Editing a nanobody against a Dabb family protein

The target is a Dabb family protein from Flavobacteriaceae. Its site is a mostly helical surface where hydrophobic and acidic side chains sit close together.

Target sequence: MKVDSNNFEPTFVHNVYFWLKNPNSEDDKKVFKTSLRKFLDASKYANTNFIGVAPNATRDVVDGSFTFSLLVSFTSVENQQKYQDEEAHLTFIEESAHLWDKVVVYDSTTI

Starting nanobody: QVQLQESGGGLVQPGGSLRLSCAASGTTKPPLAMGWYRQAPGKERELVASISVRGVAYYAESVEGRFTISRDNVKNTLYLQMNSLKPEDTAMYYCRDEISGSWGQGTQVTVSS

Here is the predicted structure of the unmutated complex.
Amino acid sequence: MKVDSNNFEPTFVHNVYFWLKNPNSEDDKKVFKTSLRKFLDASKYANTNFIGVAPNATRDVVDGSFTFSLLVSFTSVENQQKYQDEEAHLTFIEESAHLWDKVVVYDSTTI
Amino acid sequence: QVQLQESGGGLVQPGGSLRLSCAASGTTKPPLAMGWYRQAPGKERELVASISVRGVAYYAESVEGRFTISRDNVKNTLYLQMNSLKPEDTAMYYCRDEISGSWGQGTQVTVSS
């Protein structure tokens, strides 16, 4: 169970959903994805991460309206705070914020 | 939650200048990115310019070279210096916190001879 011991017990999970201004622009999507991946690769405080797109949904309860999703786990609340303050995070905002129309964040802590 | 209040709009002749301000309150830290948007009658709201907390700016092509976005992080205020104004710049101008999505109420700019 070595794979599960540290990577699967986060204390804080940060879920972010992005709607781009131009969700059908391949150029805008490429700039956004490249910038987000660069930030996450440079982050010293994110534990695990996942960048996704809405799947082809067959159930009505599935809200597939977003352009990109992000999940980031943290081993502590302090690391989430430090992640927010990272220079790479600010660089991501500078490169990408003009591309998005809306961002929705769902943060949760472990039960 | 951040609250935003624009000011500085008005009536100006073509070729004239205006300076818009947006005061941000209700936050302990300066917003990481802020923007100016505009909406002309019958049109969708469009980005005019945005600026990061460290002063890195982006401009729409239609205003580049004529408009300058800036911010004062101590006063928590966003500015838009608008020079060489044209009739097509006529719109309601809105301030936005680009992270939270919060909008101001808008200030009208009218460029007319």
């Amino acid at each position: 169970m070595k794979v599960d011991s540290n990577n699967f017990e986060p204390t804080f999970v940060h879920n972010v959903y992005f709607w781009l201004k131009n969700p059908n622009s391949e150029d805008d999507k490429k700039v956004f994805k490249t910038s987000l991946r660069k930030f996450l690769d440079a982050s010293k405080y994110a534990n695990t991460n996942f960048i996704g797109v809405a799947p082809n949904a067959t159930r009505d309860v599935v809200d597939g309206s977003f352009t990109f999703s992000l999940l980031v786990s943290f081993t502590s609340v302090e690391n989430q705070q430090k992640y927010q303050d990272e220079e790479a995070h600010l660089t991501f905002i500078e490169e990408s914020a003009h591309l998005w129309d809306k961002v929705v964040v769902y943060d949760s802590t472990t039960i | 939650q951040v609250q935003l209040q624009e000011s500085g709009g008005g009536l100006v002749q073509p070729g004239g200048s205006l300076r818009l301000s947006c005061a941000a309150s209700g936050t302990t830290k300066p917003p990481l990115a802020m923007g100016w948007y505009r909406q002309a009658p019958g049109k969708e709201r469009e980005l005019v310019a945005s600026i990061s907390v460290r002063g890195v700016a982006y401009y729409a092509e239609s205003v580049e070279g004529r408009f300058t976005i800036s911010r004062d992080n101590v006063k928590n205020t966003l500015y838009l210096q608008m020079n060489s104004l044209k009739p097509e710049d006529t719109a309601m101008y809105y301030c936005r916190d680009e992270i939270s999505g919060s909008w101001g109420q808008g200030t009208q700019v009218t460029v007319s001879s």

Numbering runs sequentially along each chain, without an antibody scheme, and residues belong to the nanobody unless marked as the target's. All structures and outcomes here are computed predictions, not measurements. Each step is compared with the working design, the best so far, which changes only when edits are kept.

What does changing leucine 32 to isoleucine do in CDR1? Predicted binding is reduced. Both side chains rest against target Ile93, so the contacts leave the loss unexplained.

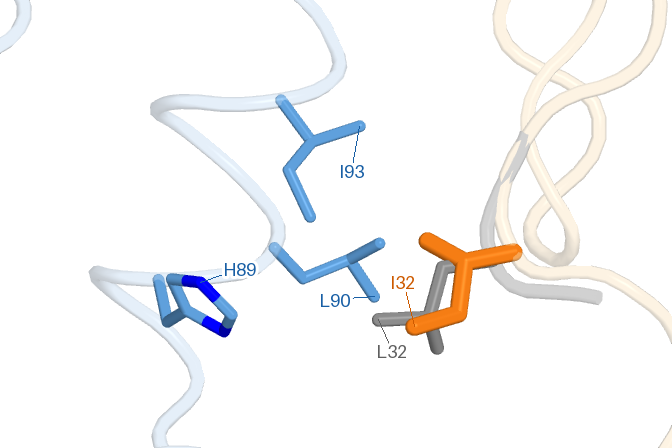
Leucine 32 to isoleucine near target His89, Leu90 and Ile93, with the old side chain gray, the new one orange and target residues blue. Throughout, dashed lines are the polar contacts of just the one model drawn; the text counts only contacts that most of the models share.

How about tyrosine 58 to phenylalanine in CDR2, with isoleucine 99 to valine in CDR3? The pair is inferior by the score. Tyr58 lies against target His98, whereas Phe58, lacking the hydroxyl, finds no stable partner. The shorter Val99 keeps target Ile93 but loses target Trp100. Either loss could be responsible.

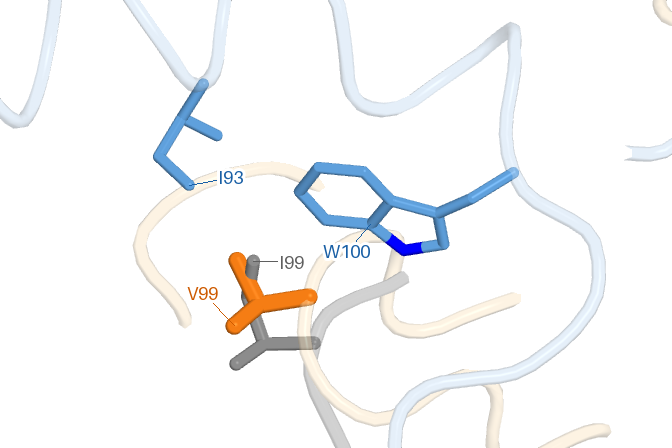
Isoleucine 99 to valine beside target Ile93 and Trp100.

What follows from leucine 32 to valine plus arginine 54 to isoleucine? Predicted binding is sharply reduced, and the complex cannot be modelled reliably. In CDR2, Arg54 forms salt bridges with the target's Glu87 and Glu94, hydrogen bonds to its Thr91 and leans on its Leu90. Isoleucine cannot supply those polar interactions, though shortening Leu32 may also matter.

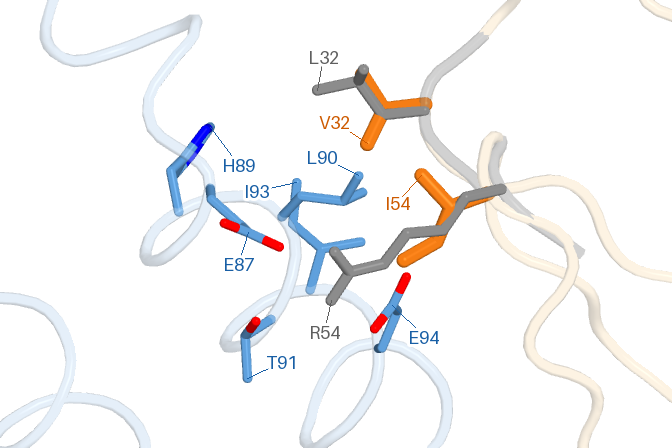
Arginine 54 to isoleucine and leucine 32 to valine, overlaid on the earlier pose near target Glu87, Leu90, Thr91, Ile93 and Glu94.

Does arginine 96 to lysine in CDR3 make a difference? Predicted binding is improved, and Lys96 joins the working design. It preserves the positive charge and the hydrogen bond to the backbone of target Asp101, while Leu32 gains contact with target Leu90. The slimmer side chain may let the nanobody settle closer.

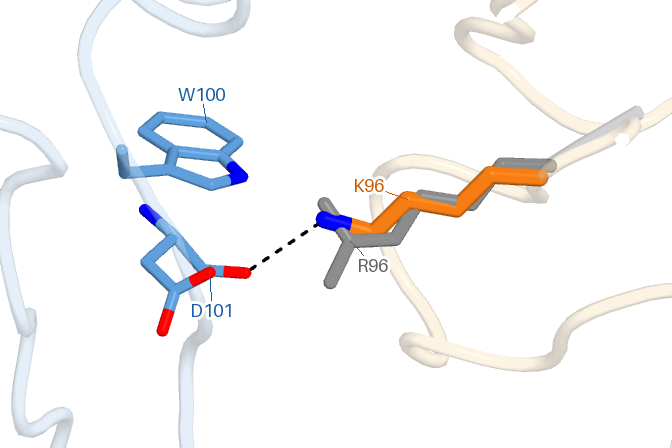
Arginine 96 to lysine near target Trp100 and Asp101.

And glutamate 98 to leucine, also in CDR3? Predicted binding is essentially unchanged, so Glu98 stays. The hydrogen bond to target Trp100 survives, since it uses the nanobody's backbone. Leucine adds contact with target Ala97, perhaps offset as Leu32 loses target Leu90 and framework Tyr37 loses target Lys21.

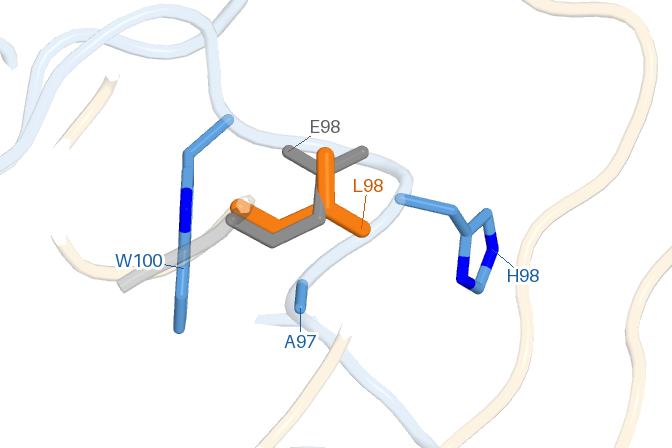
Glutamate 98 to leucine near target Ala97, His98 and Trp100.

What happens with serine 52 to tyrosine in CDR2? It is computed to be strongly unfavorable. Serine hydrogen bonds to target Glu94, while tyrosine presses against the target's Ile93 and Glu94 without that bond. Framework residues Tyr37 and Leu47 also lose target Lys21 and His98 respectively, suggesting that the ring displaces the nanobody.

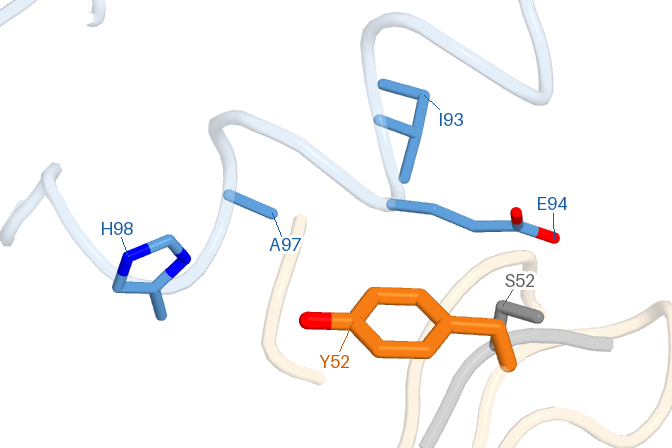
Serine 52 to tyrosine near target Ile93, Glu94, Ala97 and His98.

How does lysine 96 to tyrosine fare? It is expected to reduce affinity greatly. Tyrosine only grazes target Asp101, and the hydrogen bond to that backbone disappears. A flexible, positive donor seems better suited to reaching it.

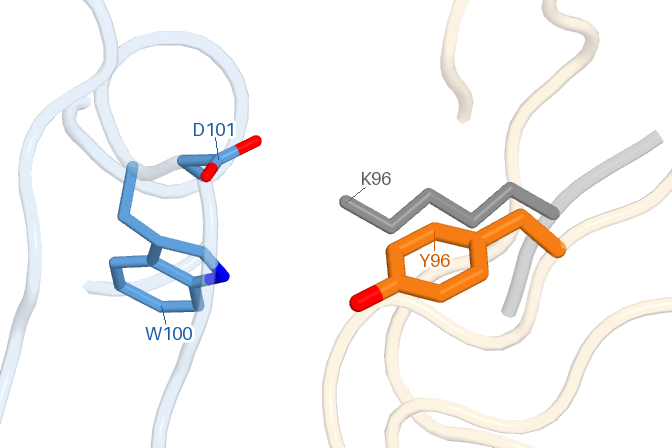
Lysine 96 to tyrosine near target Trp100 and Asp101.

What about serine 50 to alanine with tyrosine 58 to lysine? The pair is far inferior by the score. Position 50 loses its faint contact with target His98, and Lys58 trades packing on that histidine for a hydrogen bond to the backbone of target Glu94. Tyr37 loses target Lys21 and Ile99 loses target Trp100, so the disturbance appears to spread.

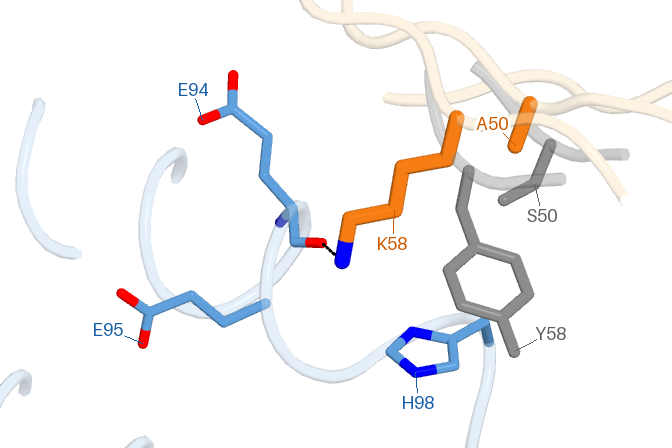
Tyrosine 58 to lysine and serine 50 to alanine near target Glu94, Glu95 and His98.

What is the effect of arginine 54 to leucine with valine 56 to isoleucine? Predicted binding is greatly reduced, with no trustworthy pose to inspect. Val56 normally sits against target Glu94, and enlarging it could crowd that spot, but losing arginine's salt bridges is the likelier cause.

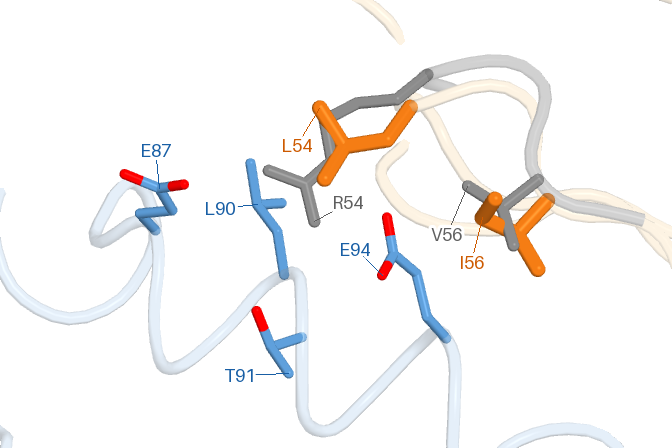
Arginine 54 to leucine and valine 56 to isoleucine near target Glu87, Leu90, Thr91 and Glu94.

How do alanine 33 to isoleucine and glutamate 98 to isoleucine play out? Together they are expected to enhance affinity, and both enter the working design. In CDR1, Ile33 nestles against target Ile93, which alanine only brushed. Ile98 packs against target Trp100 in place of the backbone hydrogen bond, and Arg54 adds packing on target Glu94. These gains seem to outweigh Leu32 losing target Leu90 and Tyr37 losing target Lys21, though neither edit can be credited alone.

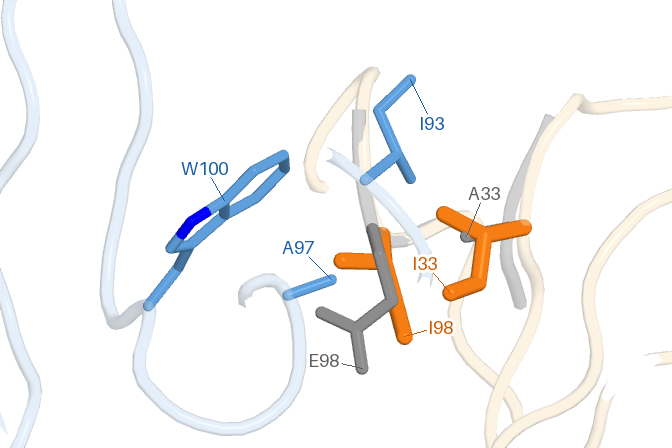
Glutamate 98 to isoleucine and alanine 33 to isoleucine near target Ile93, Ala97 and Trp100.

What if isoleucine 33 to alanine is paired with tyrosine 58 to arginine? The combination is computed to be highly unfavorable. Arg58 still lies against target His98 and adds a hydrogen bond to it, but Ala33 hardly reaches target Ile93. The lost hydrophobic contact, the lost ring or both could explain it.

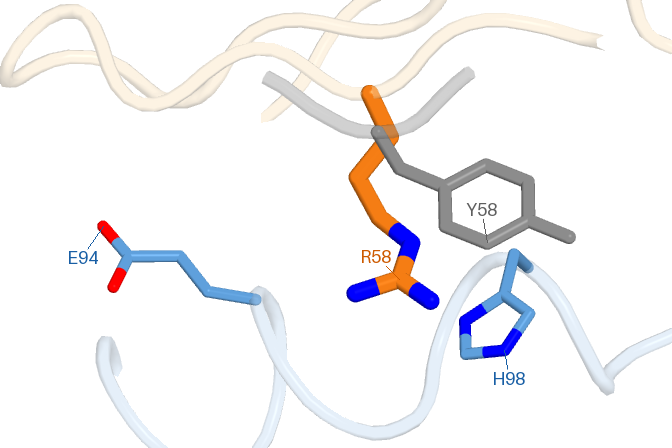
Tyrosine 58 to arginine near target Glu94 and His98.

What does tyrosine 58 to glutamine do by itself? Predicted binding is steeply reduced. Glutamine hydrogen bonds to the target's His98 and Glu94 backbone, yet no longer packs against the histidine. New polar bonds apparently cannot replace tyrosine's broad contact.

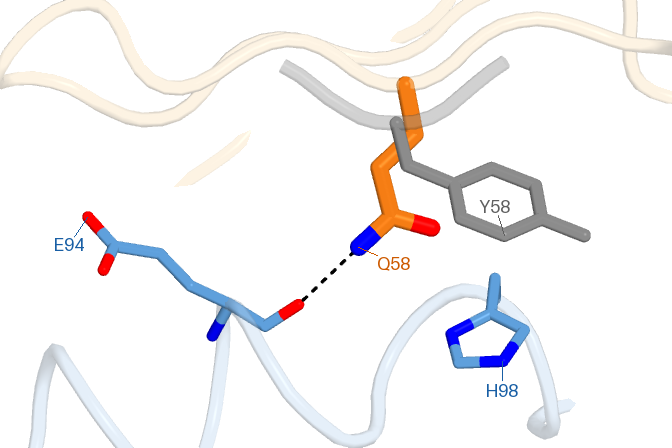
Tyrosine 58 to glutamine near target Glu94 and His98.

And isoleucine 33 to phenylalanine? It is much inferior by the score. The ring extends beyond target Ile93 to the target's Glu94 and Ala97, but Val53 loses target Leu90, and Ile98 and Ile99 both lose target Trp100. Extra bulk probably props the interface open.

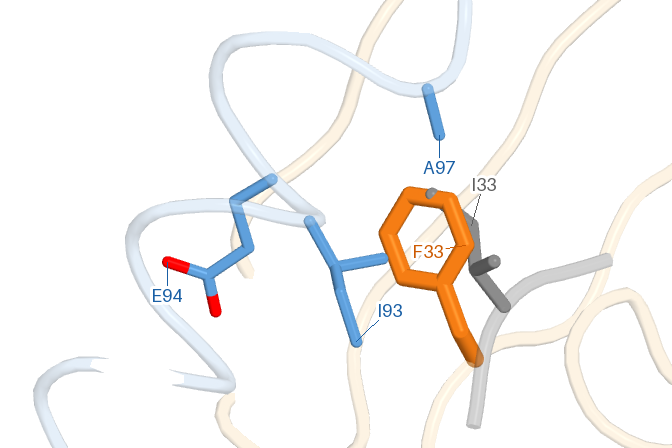
Isoleucine 33 to phenylalanine near target Ile93, Glu94 and Ala97.

What comes of leucine 32 to methionine with tyrosine 58 to isoleucine? This is computed to be unfavorable. Met32 leaves target Ile93 for the target's His89 and Leu90, while Ile58 merely skims the target's Glu94 and His98. Ile33 gains target Ala97, which apparently fails to compensate.

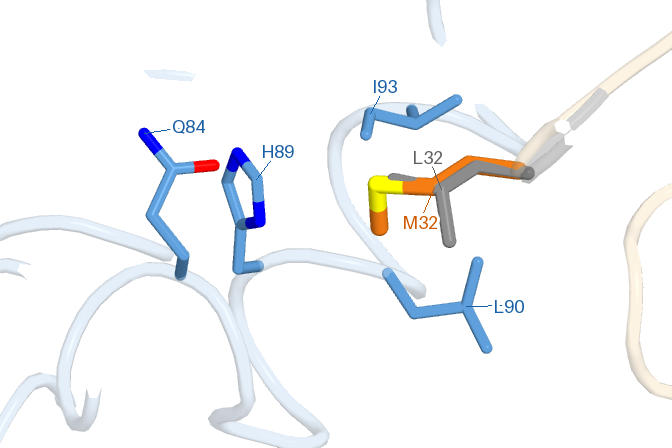
Leucine 32 to methionine near target Gln84, His89, Leu90 and Ile93.

How does isoleucine 98 to tryptophan turn out? It is expected to reduce affinity substantially. The large ring contacts the target's Ala97 and His98 instead of its Trp100. Ile99 also loses that tryptophan and Val53 loses target Leu90, again suggesting crowding.

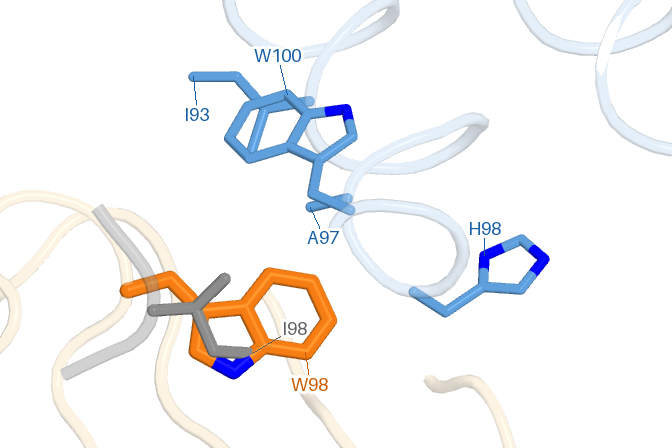
Isoleucine 98 to tryptophan near target Ile93, Ala97, His98 and Trp100.

What about arginine 54 to phenylalanine alone? Predicted binding is drastically reduced, and no dependable pose emerges. This isolates position 54, and supports the inference that a hydrophobic side chain cannot replace a positive charge between the target's Glu87 and Glu94.

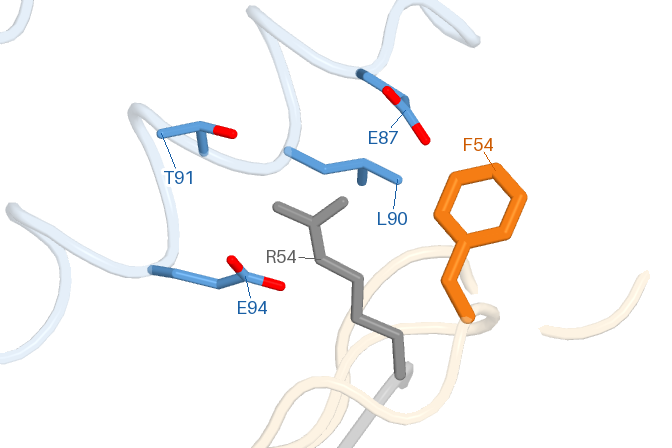
Arginine 54 to phenylalanine near target Glu87, Leu90, Thr91 and Glu94.

How does serine 52 to aspartate compare? It is computed to be very unfavorable, with the binding pose left uncertain. Aspartate would replace a hydrogen bond donor with a negative charge beside target Glu94, so repulsion is a plausible cause.

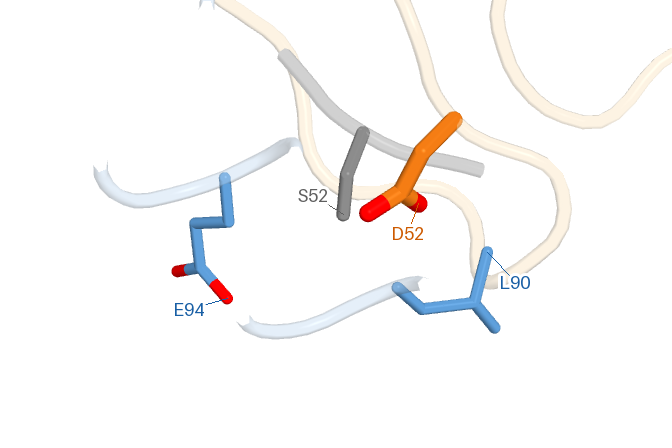
Serine 52 to aspartate near target Leu90 and Glu94.

The best design overall carries alanine 33 to isoleucine, arginine 96 to lysine and glutamate 98 to isoleucine. Its predicted binding is greatly improved over the start, and its interface is modelled with confidence.

Final sequence: QVQLQESGGGLVQPGGSLRLSCAASGTTKPPLIMGWYRQAPGKERELVASISVRGVAYYAESVEGRFTISRDNVKNTLYLQMNSLKPEDTAMYYCKDIISGSWGQGTQVTVSS

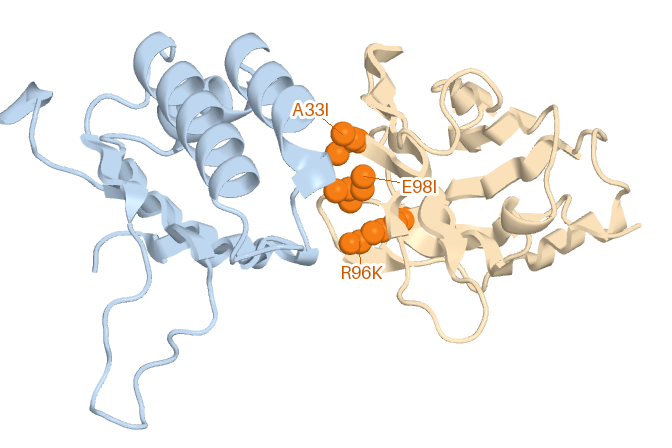
The final complex, with the target pale blue, the nanobody pale orange and side chains that differ from the start as orange spheres.

For this target, the predictions favor a polar anchor beside closely fitted hydrophobic side chains. The anchor is Arg54, bridging the target's Glu87 and Glu94, supported by the small, neutral donor Ser52. Medium aliphatic residues cover the hydrophobic patch: Leu32, Ile33 and Ile99 on target Ile93, Val53 on target Leu90, and Ile98 and Ile99 on target Trp100. Tyr58 and Leu47 cover target His98, and framework Glu44 pairs with target Lys21. Lysine is preferred at 96, although its bond to target Asp101 is not among the final model's contacts.

The predictions argue against hydrophobic replacements at 54, a negative charge at 52, large rings at 33, 52, 96 or 98, and trading Tyr58's packing for hydrogen bonds. A new contact seems worthwhile only when the rest of the interface can accommodate it.